# Contacts between a nanobody and an acidic face of a Strongyloides transthyretin-like protein

## The covered surface

The target is a transthyretin-like family-containing protein from Strongyloides. The binder, a nanobody, covers a face built from strands and an adjoining loop. Acidic residues dominate it: Glu27, Glu63, Glu80, Asp115 and Glu117 on or beside the strands, and Asp28, Asp32 and Asp34 in the loop. Leu36 and Leu82 add greasy patches, and Arg84 is a basic spot among the acids. Structures and binding effects alike come from computational prediction; none has been measured in a laboratory.

Target sequence: MQSIGVRGILKCGNEPASNVHVKLIDEDRGPDSDDLLDSSYTDHDGKFQLSGHAYELTNIDVELHILHDCNNNGKTCQREWLIRIPEKYISQDREPKKFINLGTLNLEVELEQEDKECK

Starting binder sequence: QVKLEESGGGSVQAGGSLRLSCAASGHIYRARSMGWFRQVPGKEREGVARIHIRRGDTWYADSVRDRFTISQDNAKNTVYLQMNSLKLEDTAIYYCTLRLRPSSSEKASTEVWGQGTQVTVSS

The predicted pose of the binder on its target:
């Protein structure tokens, strides 16, 4: 049994980034699919908190995905940040021992390797 | 939509080598990894090798470790499987796959499959 907890605050410039879709994904490097561990939207203050667990024999590989439109100029594809969570924050229990606090992140920043989600 | 085109299959004697290629085309968003599965008729398909597109991390099934090498050319959205020291038991249909991250409405990743290419190893 492995678990993870992640929290933080999102901003777009000086404004809270509310209603931003955040997901916690368990990536499988081998033949099995990647799976959703948790999903939520930021609140009116831009805050989020996610936690999840998995039954896997090998260490899980956790990514936080942030799907947003900050500085997206009305484009139909949303910007997506992909943040790998260090293994030391993975607990060997059903419930996480501690949450990694990402602090406040300004989504105006352009990451060299950010992605898009188009519908 | 995304399409996968495989090449490089064929027949070879045991101990020989083959190199498979797989090129992805189309609008490729949410791409996570590419790799190969193989299937012997009448048996379940099995994973062979995978490579993470952005990080380059690799995975291999135990049966092919140290004999097969997966690599990528991200500029061409292409992955290669170098198969050395081939054995009779490597005979199978090899399918290239592209794994996409779960979309906002999905709970699991999506696998795009190629048409398959036959690899035959003879004594």
């Amino acid at each position: 049994m492995q678990s993870i907890g992640v929290r933080g605050i999102l901003k777009c410039g000086n404004e809270p980034a509310s209603n931003v879709h955040v997901k916690l994904i368990d990536e499988d490097r081998g033949p099995d699919s990647d799976d959703l561990l948790d999903s939520s939207y930021t609140d009116h203050d831009g805050k989020f908190q996610l936690s999840g667990h998995a039954y896997e024999l090998t260490n899980i590989d956790v990514e936080l995905h942030i799907l947003h439109d900050c500085n997206n100029n009305g484009k139909t594809c949303q910007r997506e940040w992909l943040i790998r969570i260090p293994e030391k924050y993975i607990s060997q229990d059903r419930e996480p021992k501690k949450f990694i606090n990402l602090g406040t992140l300004n989504l105006e920043v352009e990451l060299e390797q950010e992605d898009k989600e188009c519908k | 939509q995304v399409k996968l085109e495989e090449s490089g299959g064929g027949s070879v004697q045991a101990g020989g080598s083959l190199r498979l290629s797989c090129a992805a085309s189309g609008h490729i968003y949410r791409a996570r990894s590419m790799g190969w599965f193989r299937q012997v008729p009448g048996k379940e398909r099995e994973g062979v090798a995978r490579i993470h597109i952005r990080r380059g991390d690799t995975w291999y099934a135990d049966s092919v470790r140290d004999r097969f090498t997966i690599s990528q050319d991200n500029a061409k959205n292409t992955v290669y499987l170098q198969m050395n020291s081939l054995k009779l038991e490597d005979t199978a249909i090899y399918y290239c796959t592209l794994r996409l991250r779960p979309s906002s409405s999905e709970k699991a990743s999506t696998e795009v499959w190629g048409q398959g290419t036959q690899v035959t190893v003879s004594s």

The starting binder meets this face with many arginines. Arg99 in CDR3 pairs with target Asp34, Arg54 and Arg55 in CDR2 reach Glu63, and Trp59 in CDR2 lies on the loop at Arg29, Gly30 and Pro31. Both chains are numbered sequentially.

## The acidic strands

The first variant combines Y29E in CDR1 with R54W in CDR2. It is predicted to be strongly damaging, so the working design stays as it is. Tyr29 packs on target Lys116 and Cys118, while Arg54 forms a salt bridge with Glu63 and packs on Leu82. The variant yields no reliable pose, so its new contacts cannot be read. One likely factor is charge: both edits make the binder less positive against an acidic face.

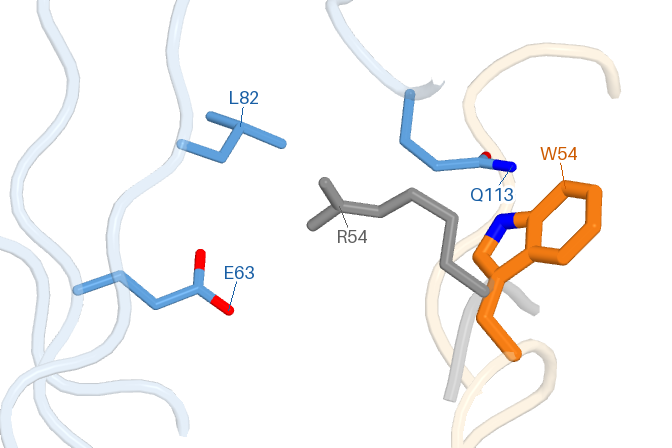
Close-up of R54W near target Glu63, Leu82 and Gln113, with the old side chain gray, the new one orange and the target's residues blue. Throughout, dashed lines are the polar contacts of just the one model drawn; the description keeps to bonds found in a majority of the models.

R50Q in CDR2 and R101D in CDR3 come next, and the pair makes a far poorer predicted binder; neither is kept. Arg50 has only slight contact with Arg29 and Gly30, but Arg101 forms salt bridges with target Glu80 and Asp115. Again no dependable pose emerges. An aspartate at 101 would probably be repelled by those two acids.

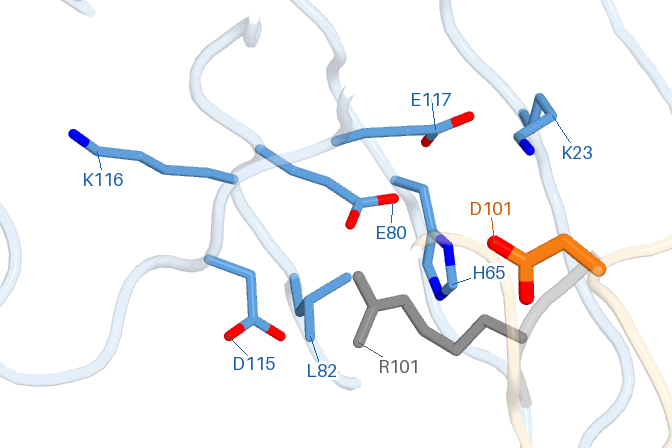
Close-up of R101D near target Lys23, His65, Glu80, Leu82, Asp115, Lys116 and Glu117.

## The Arg84 side

This variant carries D57E in CDR2 and A108T in CDR3. It is predicted to be advantageous, and both edits enter the working design. Asp57 only grazes target Arg29; Glu57 forms a salt bridge with Arg84, though it also sits near the like-charged Asp61. Residue 108 keeps the same light contacts with Ser33, Asp34 and Asp35. The new charge pairing plausibly helps, but the edits are not separated.

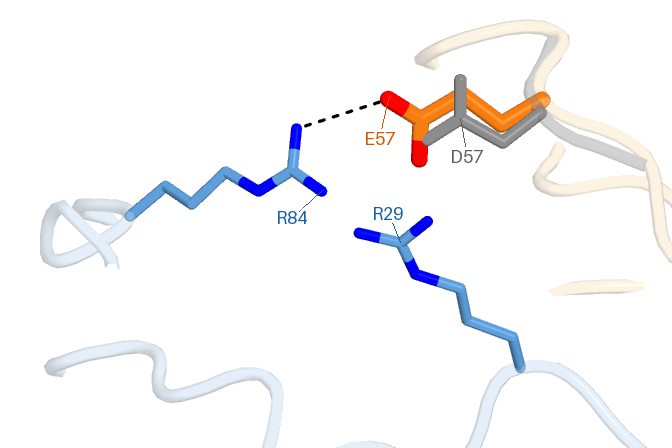
Close-up of D57E near target Arg29 and Arg84.

Y29F and R101L are then tested together. The result is a poorer predicted binder, and the working design is unchanged. Phe29 loses Tyr29's packing on target Cys118 and makes only glancing contacts. Leu101 still packs on Leu82 but gives up the salt bridges to Glu80 and Asp115. Arg30 picks up pairings with Glu80 and Glu117, evidently without making good the loss. An uncharged, greasy leucine seems a weak match for neighboring acids.

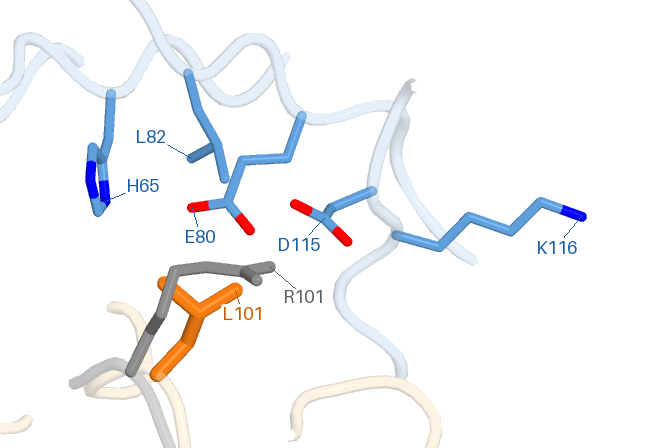
Close-up of R101L near target His65, Glu80, Leu82, Asp115 and Lys116.

## The loop and the neighboring strand

Three edits follow: R32S in CDR1, E57D in CDR2 and S104D in CDR3. Together they are predicted to be advantageous, and all three are carried forward, returning position 57 to aspartate. Ser32 replaces Arg32's salt bridge to target Asp34 with a hydrogen bond to the same residue. Asp57 keeps the pairing with Arg84 and no longer crowds Asp61. Asp104 leaves Glu117 and hydrogen-bonds to His21 and Ser39, polar partners that suit an acid. Which edit matters most remains open.

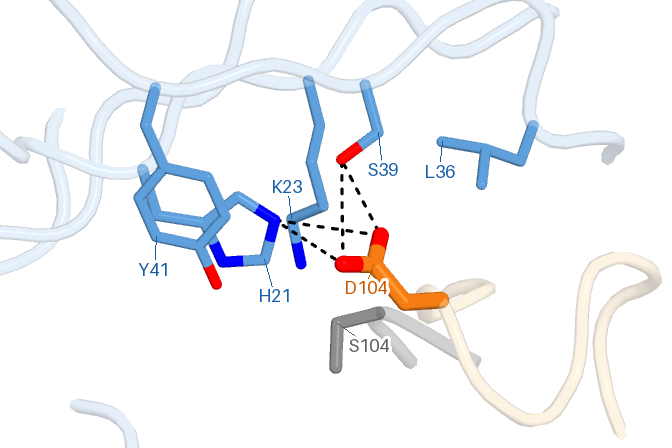
Close-up of S104D near target His21, Lys23, Leu36, Ser39 and Tyr41, with the old binder laid onto the new pose.

The next variant joins S32P in CDR1 to H52F and T58I in CDR2. It is a far poorer predicted binder and is set aside. Pro32 loses the hydrogen bond to target Asp34. Phe52 packs on Glu27 and Arg29 where His52 had hydrogen-bonded to Glu27, and residue 58 has no steady contact either way. Replacing polar groups with nonpolar ones beside acids is a reasonable explanation.

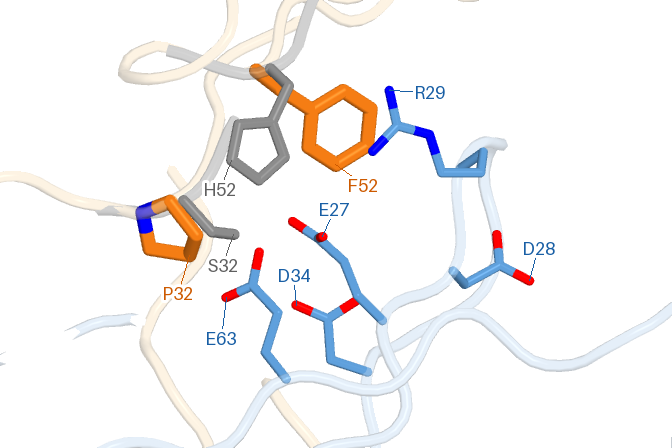
Close-up of H52F and S32P near target Glu27, Asp28, Arg29, Asp34 and Glu63.

## Between Glu63 and Arg84

Y29L, R55Q and S103Y span all three CDRs. This combination is predicted to be strongly damaging, and nothing is carried over. Leu29 keeps target Lys116 but loses Cys118. Gln55 swaps salt bridges with Glu27, Asp61 and Glu63 for hydrogen bonds to Glu63 and Arg84. Tyr103 moves onto Glu117 and Lys119, while neighboring Pro102 loses its packing on Asp34 and Asp35. The much larger side chain at 103 may disturb CDR3, but the contacts do not settle the cause.

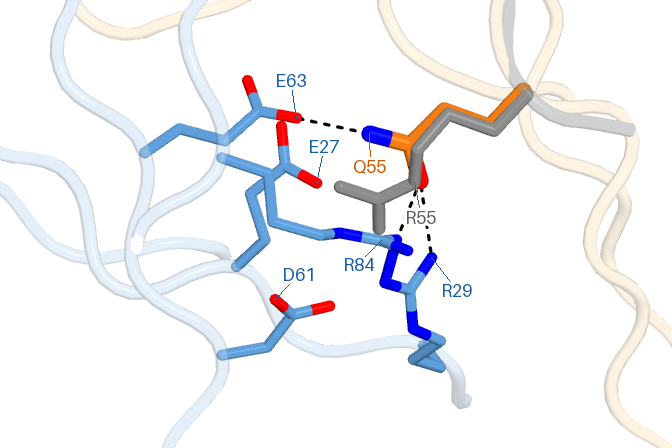
Close-up of R55Q near target Glu27, Arg29, Asp61, Glu63 and Arg84.

R55I in CDR2 is paired with R101S in CDR3. The variant is a better predicted binder, and both edits join the working design. This is surprising on a simple charge count: Arg55 gives up salt bridges with Glu27, Asp61 and Glu63, and Arg101 those with Glu80 and Asp115. Ile55 instead packs on target Leu82 and Arg84, and Ser101 merely grazes Lys23. Elsewhere, His27 gains a hydrogen bond to the backbone of Cys118, and Tyr29 now packs on Glu117 and Lys119. Relief of the like charges of Arg55 and Arg84 may contribute.

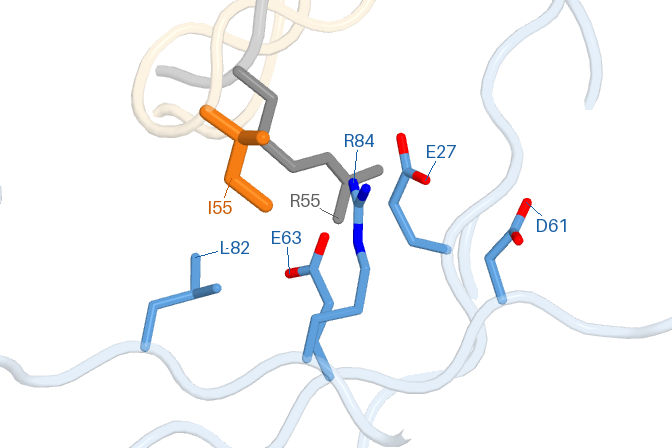
Close-up of R55I near target Glu27, Asp61, Glu63, Leu82 and Arg84.

## Arginine anchors and the chain end

R54V in CDR2 and R99Y in CDR3 are tried together. They are predicted to be strongly damaging, and the working design keeps both arginines. Arg54 now forms a salt bridge with target Glu80 and hydrogen bonds to the backbone of Glu80 and Gln113. Arg99 pairs with Asp34 and hydrogen-bonds to the backbone of Asp28, Gly30 and Asp32. The variant has no trustworthy pose; loss of two positive charges that face acids is the likeliest reason.

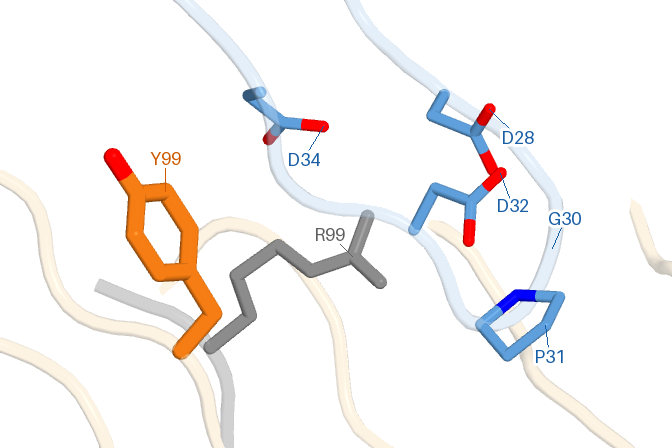
Close-up of R99Y near target Asp28, Gly30, Pro31, Asp32 and Asp34, with the variant laid onto the earlier design's pose.

With Y29D in CDR1 and R50H in CDR2, the variant is a far poorer predicted binder and is not adopted. Asp29 stays near target Glu117 and Cys118 but loses Lys119. His50 packs on Gly30 and Pro31, whereas Arg50 hydrogen-bonds to the backbone of Gly30. An acid beside Glu117 is probably unfavorable.

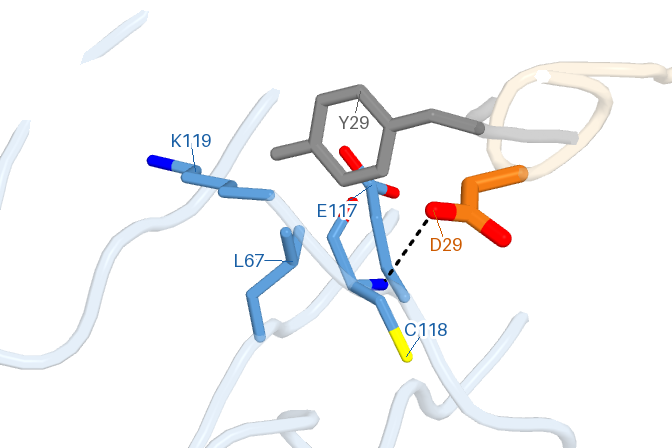
Close-up of Y29D near target Leu67, Glu117, Cys118 and Lys119.

W59H in CDR2 accompanies P102W in CDR3. The outcome is predicted to be strongly damaging, so both original residues remain. Trp59 packs across target Arg29, Gly30 and Pro31; Pro102 packs on Ile25, Asp34, Asp35 and Leu36, with its backbone hydrogen-bonded to Lys23. No firm pose is predicted. Histidine offers a smaller surface than tryptophan, and tryptophan is far bulkier than proline, so either swap could upset the fit.

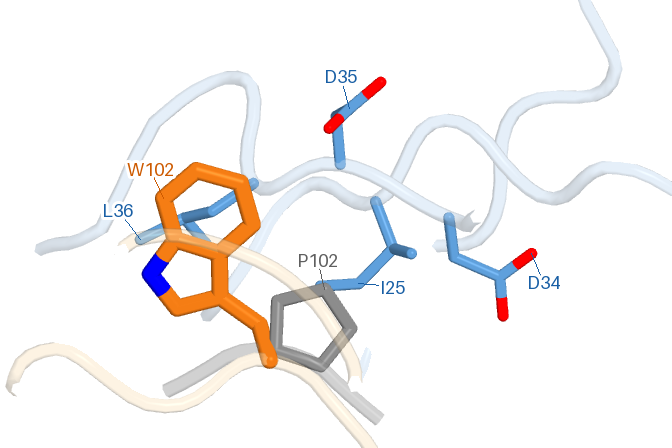
Close-up of P102W near target Ile25, Asp34, Asp35 and Leu36, with the variant laid onto the earlier design's pose.

Y29H, D57L and S103D form the following variant, a far poorer predicted binder that leaves the working design untouched. His29 keeps target Glu117 but loses Cys118 and Lys119. Leu57 cannot form Asp57's salt bridge with Arg84, a probable part of the cost. Residue 103 has the same faint contacts with Lys23 and Leu36 as before.

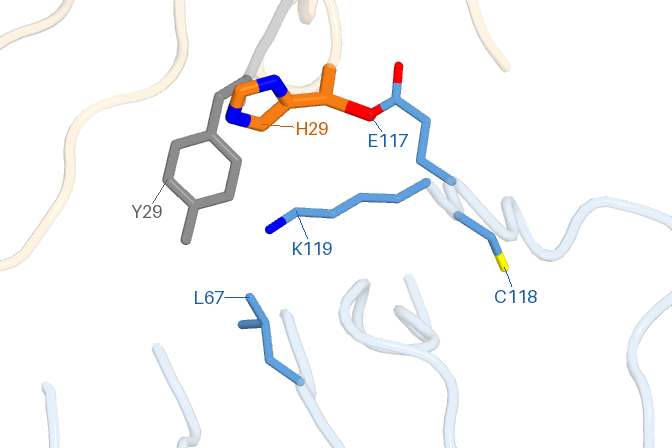
Close-up of Y29H near target Leu67, Glu117, Cys118 and Lys119.

## CDR2 over Glu27 and Glu63

H52F and D57E, both in CDR2, are predicted to be strongly damaging together and are dropped. His52 packs on target Glu27 and hydrogen-bonds to Glu63; Phe52 shifts to Asp28 and Arg29. Glu57 keeps Arg84 and adds Arg29, so lost pairing at 57 does not explain the result. The loss of a polar side chain near Glu63 may.

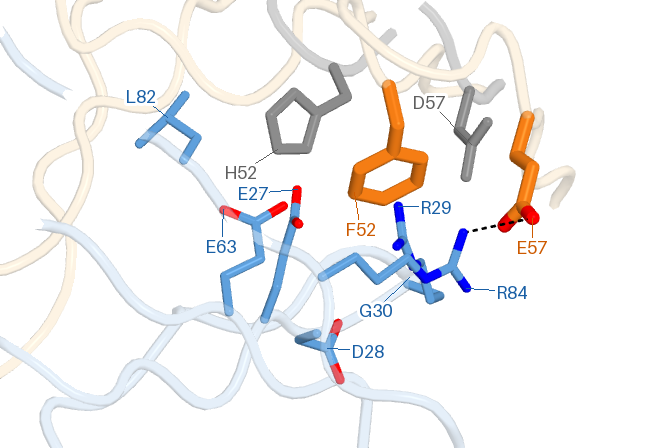
Close-up of H52F and D57E near target Glu27, Asp28, Arg29, Gly30, Glu63, Leu82 and Arg84.

R30K in CDR1, R54N in CDR2 and S109G in CDR3 give another far poorer predicted binder, and none is retained. Lys30 only brushes target Glu117, without Arg30's backbone hydrogen bond. Asn54 still contacts Leu82 and Asp115 but loses the salt bridge with Glu80, as expected for an uncharged residue. Gly109 keeps the backbone pairing with Asp34 but lacks the serine side chain's hydrogen bond.

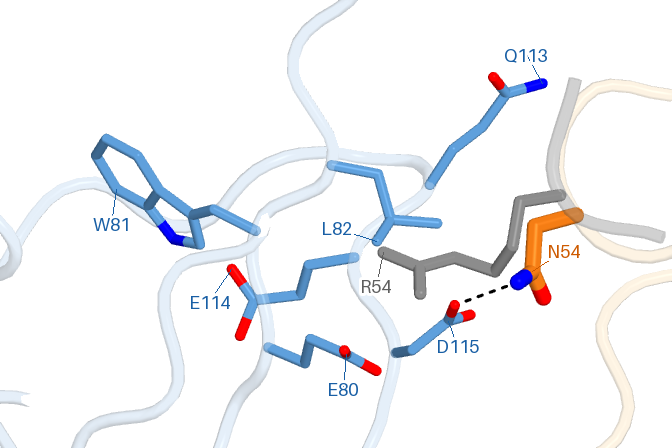
Close-up of R54N near target Glu80, Trp81, Leu82, Gln113, Glu114 and Asp115.

Finally, H27Y in CDR1, H52W in CDR2 and S109I in CDR3 are combined. They are predicted to be strongly damaging, and the working design stands. His27 hydrogen-bonds to the backbone of target Cys118, His52 to Glu63, and Ser109 to the backbone of Asp34. No confident arrangement replaces these contacts. Larger side chains at all three positions may fit poorly.

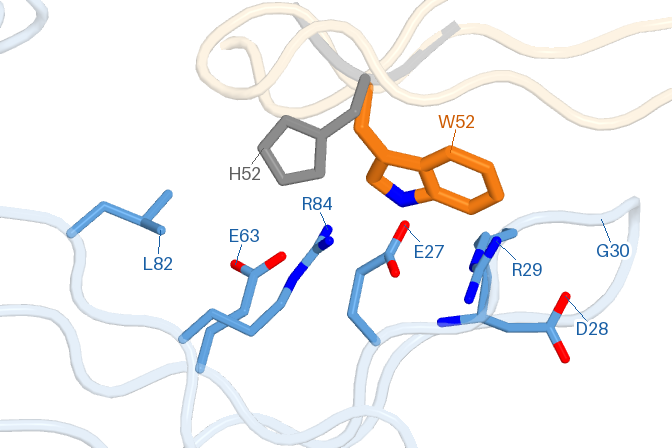
Close-up of H52W near target Glu27, Asp28, Arg29, Gly30, Glu63, Leu82 and Arg84, with the variant laid onto the earlier design's pose.

## What this target wants from a binder

The best design is the one that gained R55I and R101S. It differs from the start by R32S, R55I, R101S, S104D and A108T, and is a far better predicted binder.

Final binder sequence: QVKLEESGGGSVQAGGSLRLSCAASGHIYRASSMGWFRQVPGKEREGVARIHIRIGDTWYADSVRDRFTISQDNAKNTVYLQMNSLKLEDTAIYYCTLRLSPSDSEKTSTEVWGQGTQVTVSS

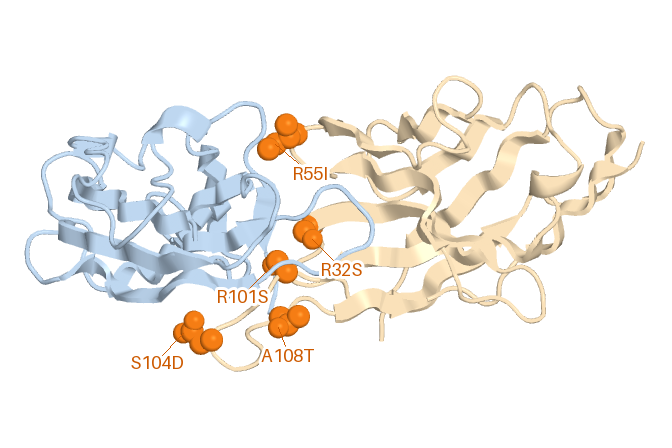
The whole final complex, with the target pale blue, the binder pale orange and the side chains that differ from the start as orange spheres.

The predictions favor a few well-placed positive charges over arginine everywhere. Arg54, facing Glu80 and Asp115, and Arg99, facing Asp34, look like anchors: every variant that replaces either one fares far worse, though always alongside other edits. Positions 32, 55 and 101 can give up arginine in favorable combinations, for serine, isoleucine and serine respectively.

Around these anchors, the predictions favor keeping aromatic Tyr29 near the chain end, broad Trp59 on the loop, compact Pro102 against Ile25 and Leu36, and small, polar Ser109 at Asp34. Polar His52 suits Glu27 and Glu63 better than phenylalanine or tryptophan appears to. An acid at 57 can pair with Arg84, and Asp104 can meet His21 and Ser39.

What to avoid, on this evidence, is an acid at 29 or 101, where the target is itself acidic, and bulk at 102 or 103. Because the edits are always tested in groups, these are preferences to probe one at a time, not settled rules.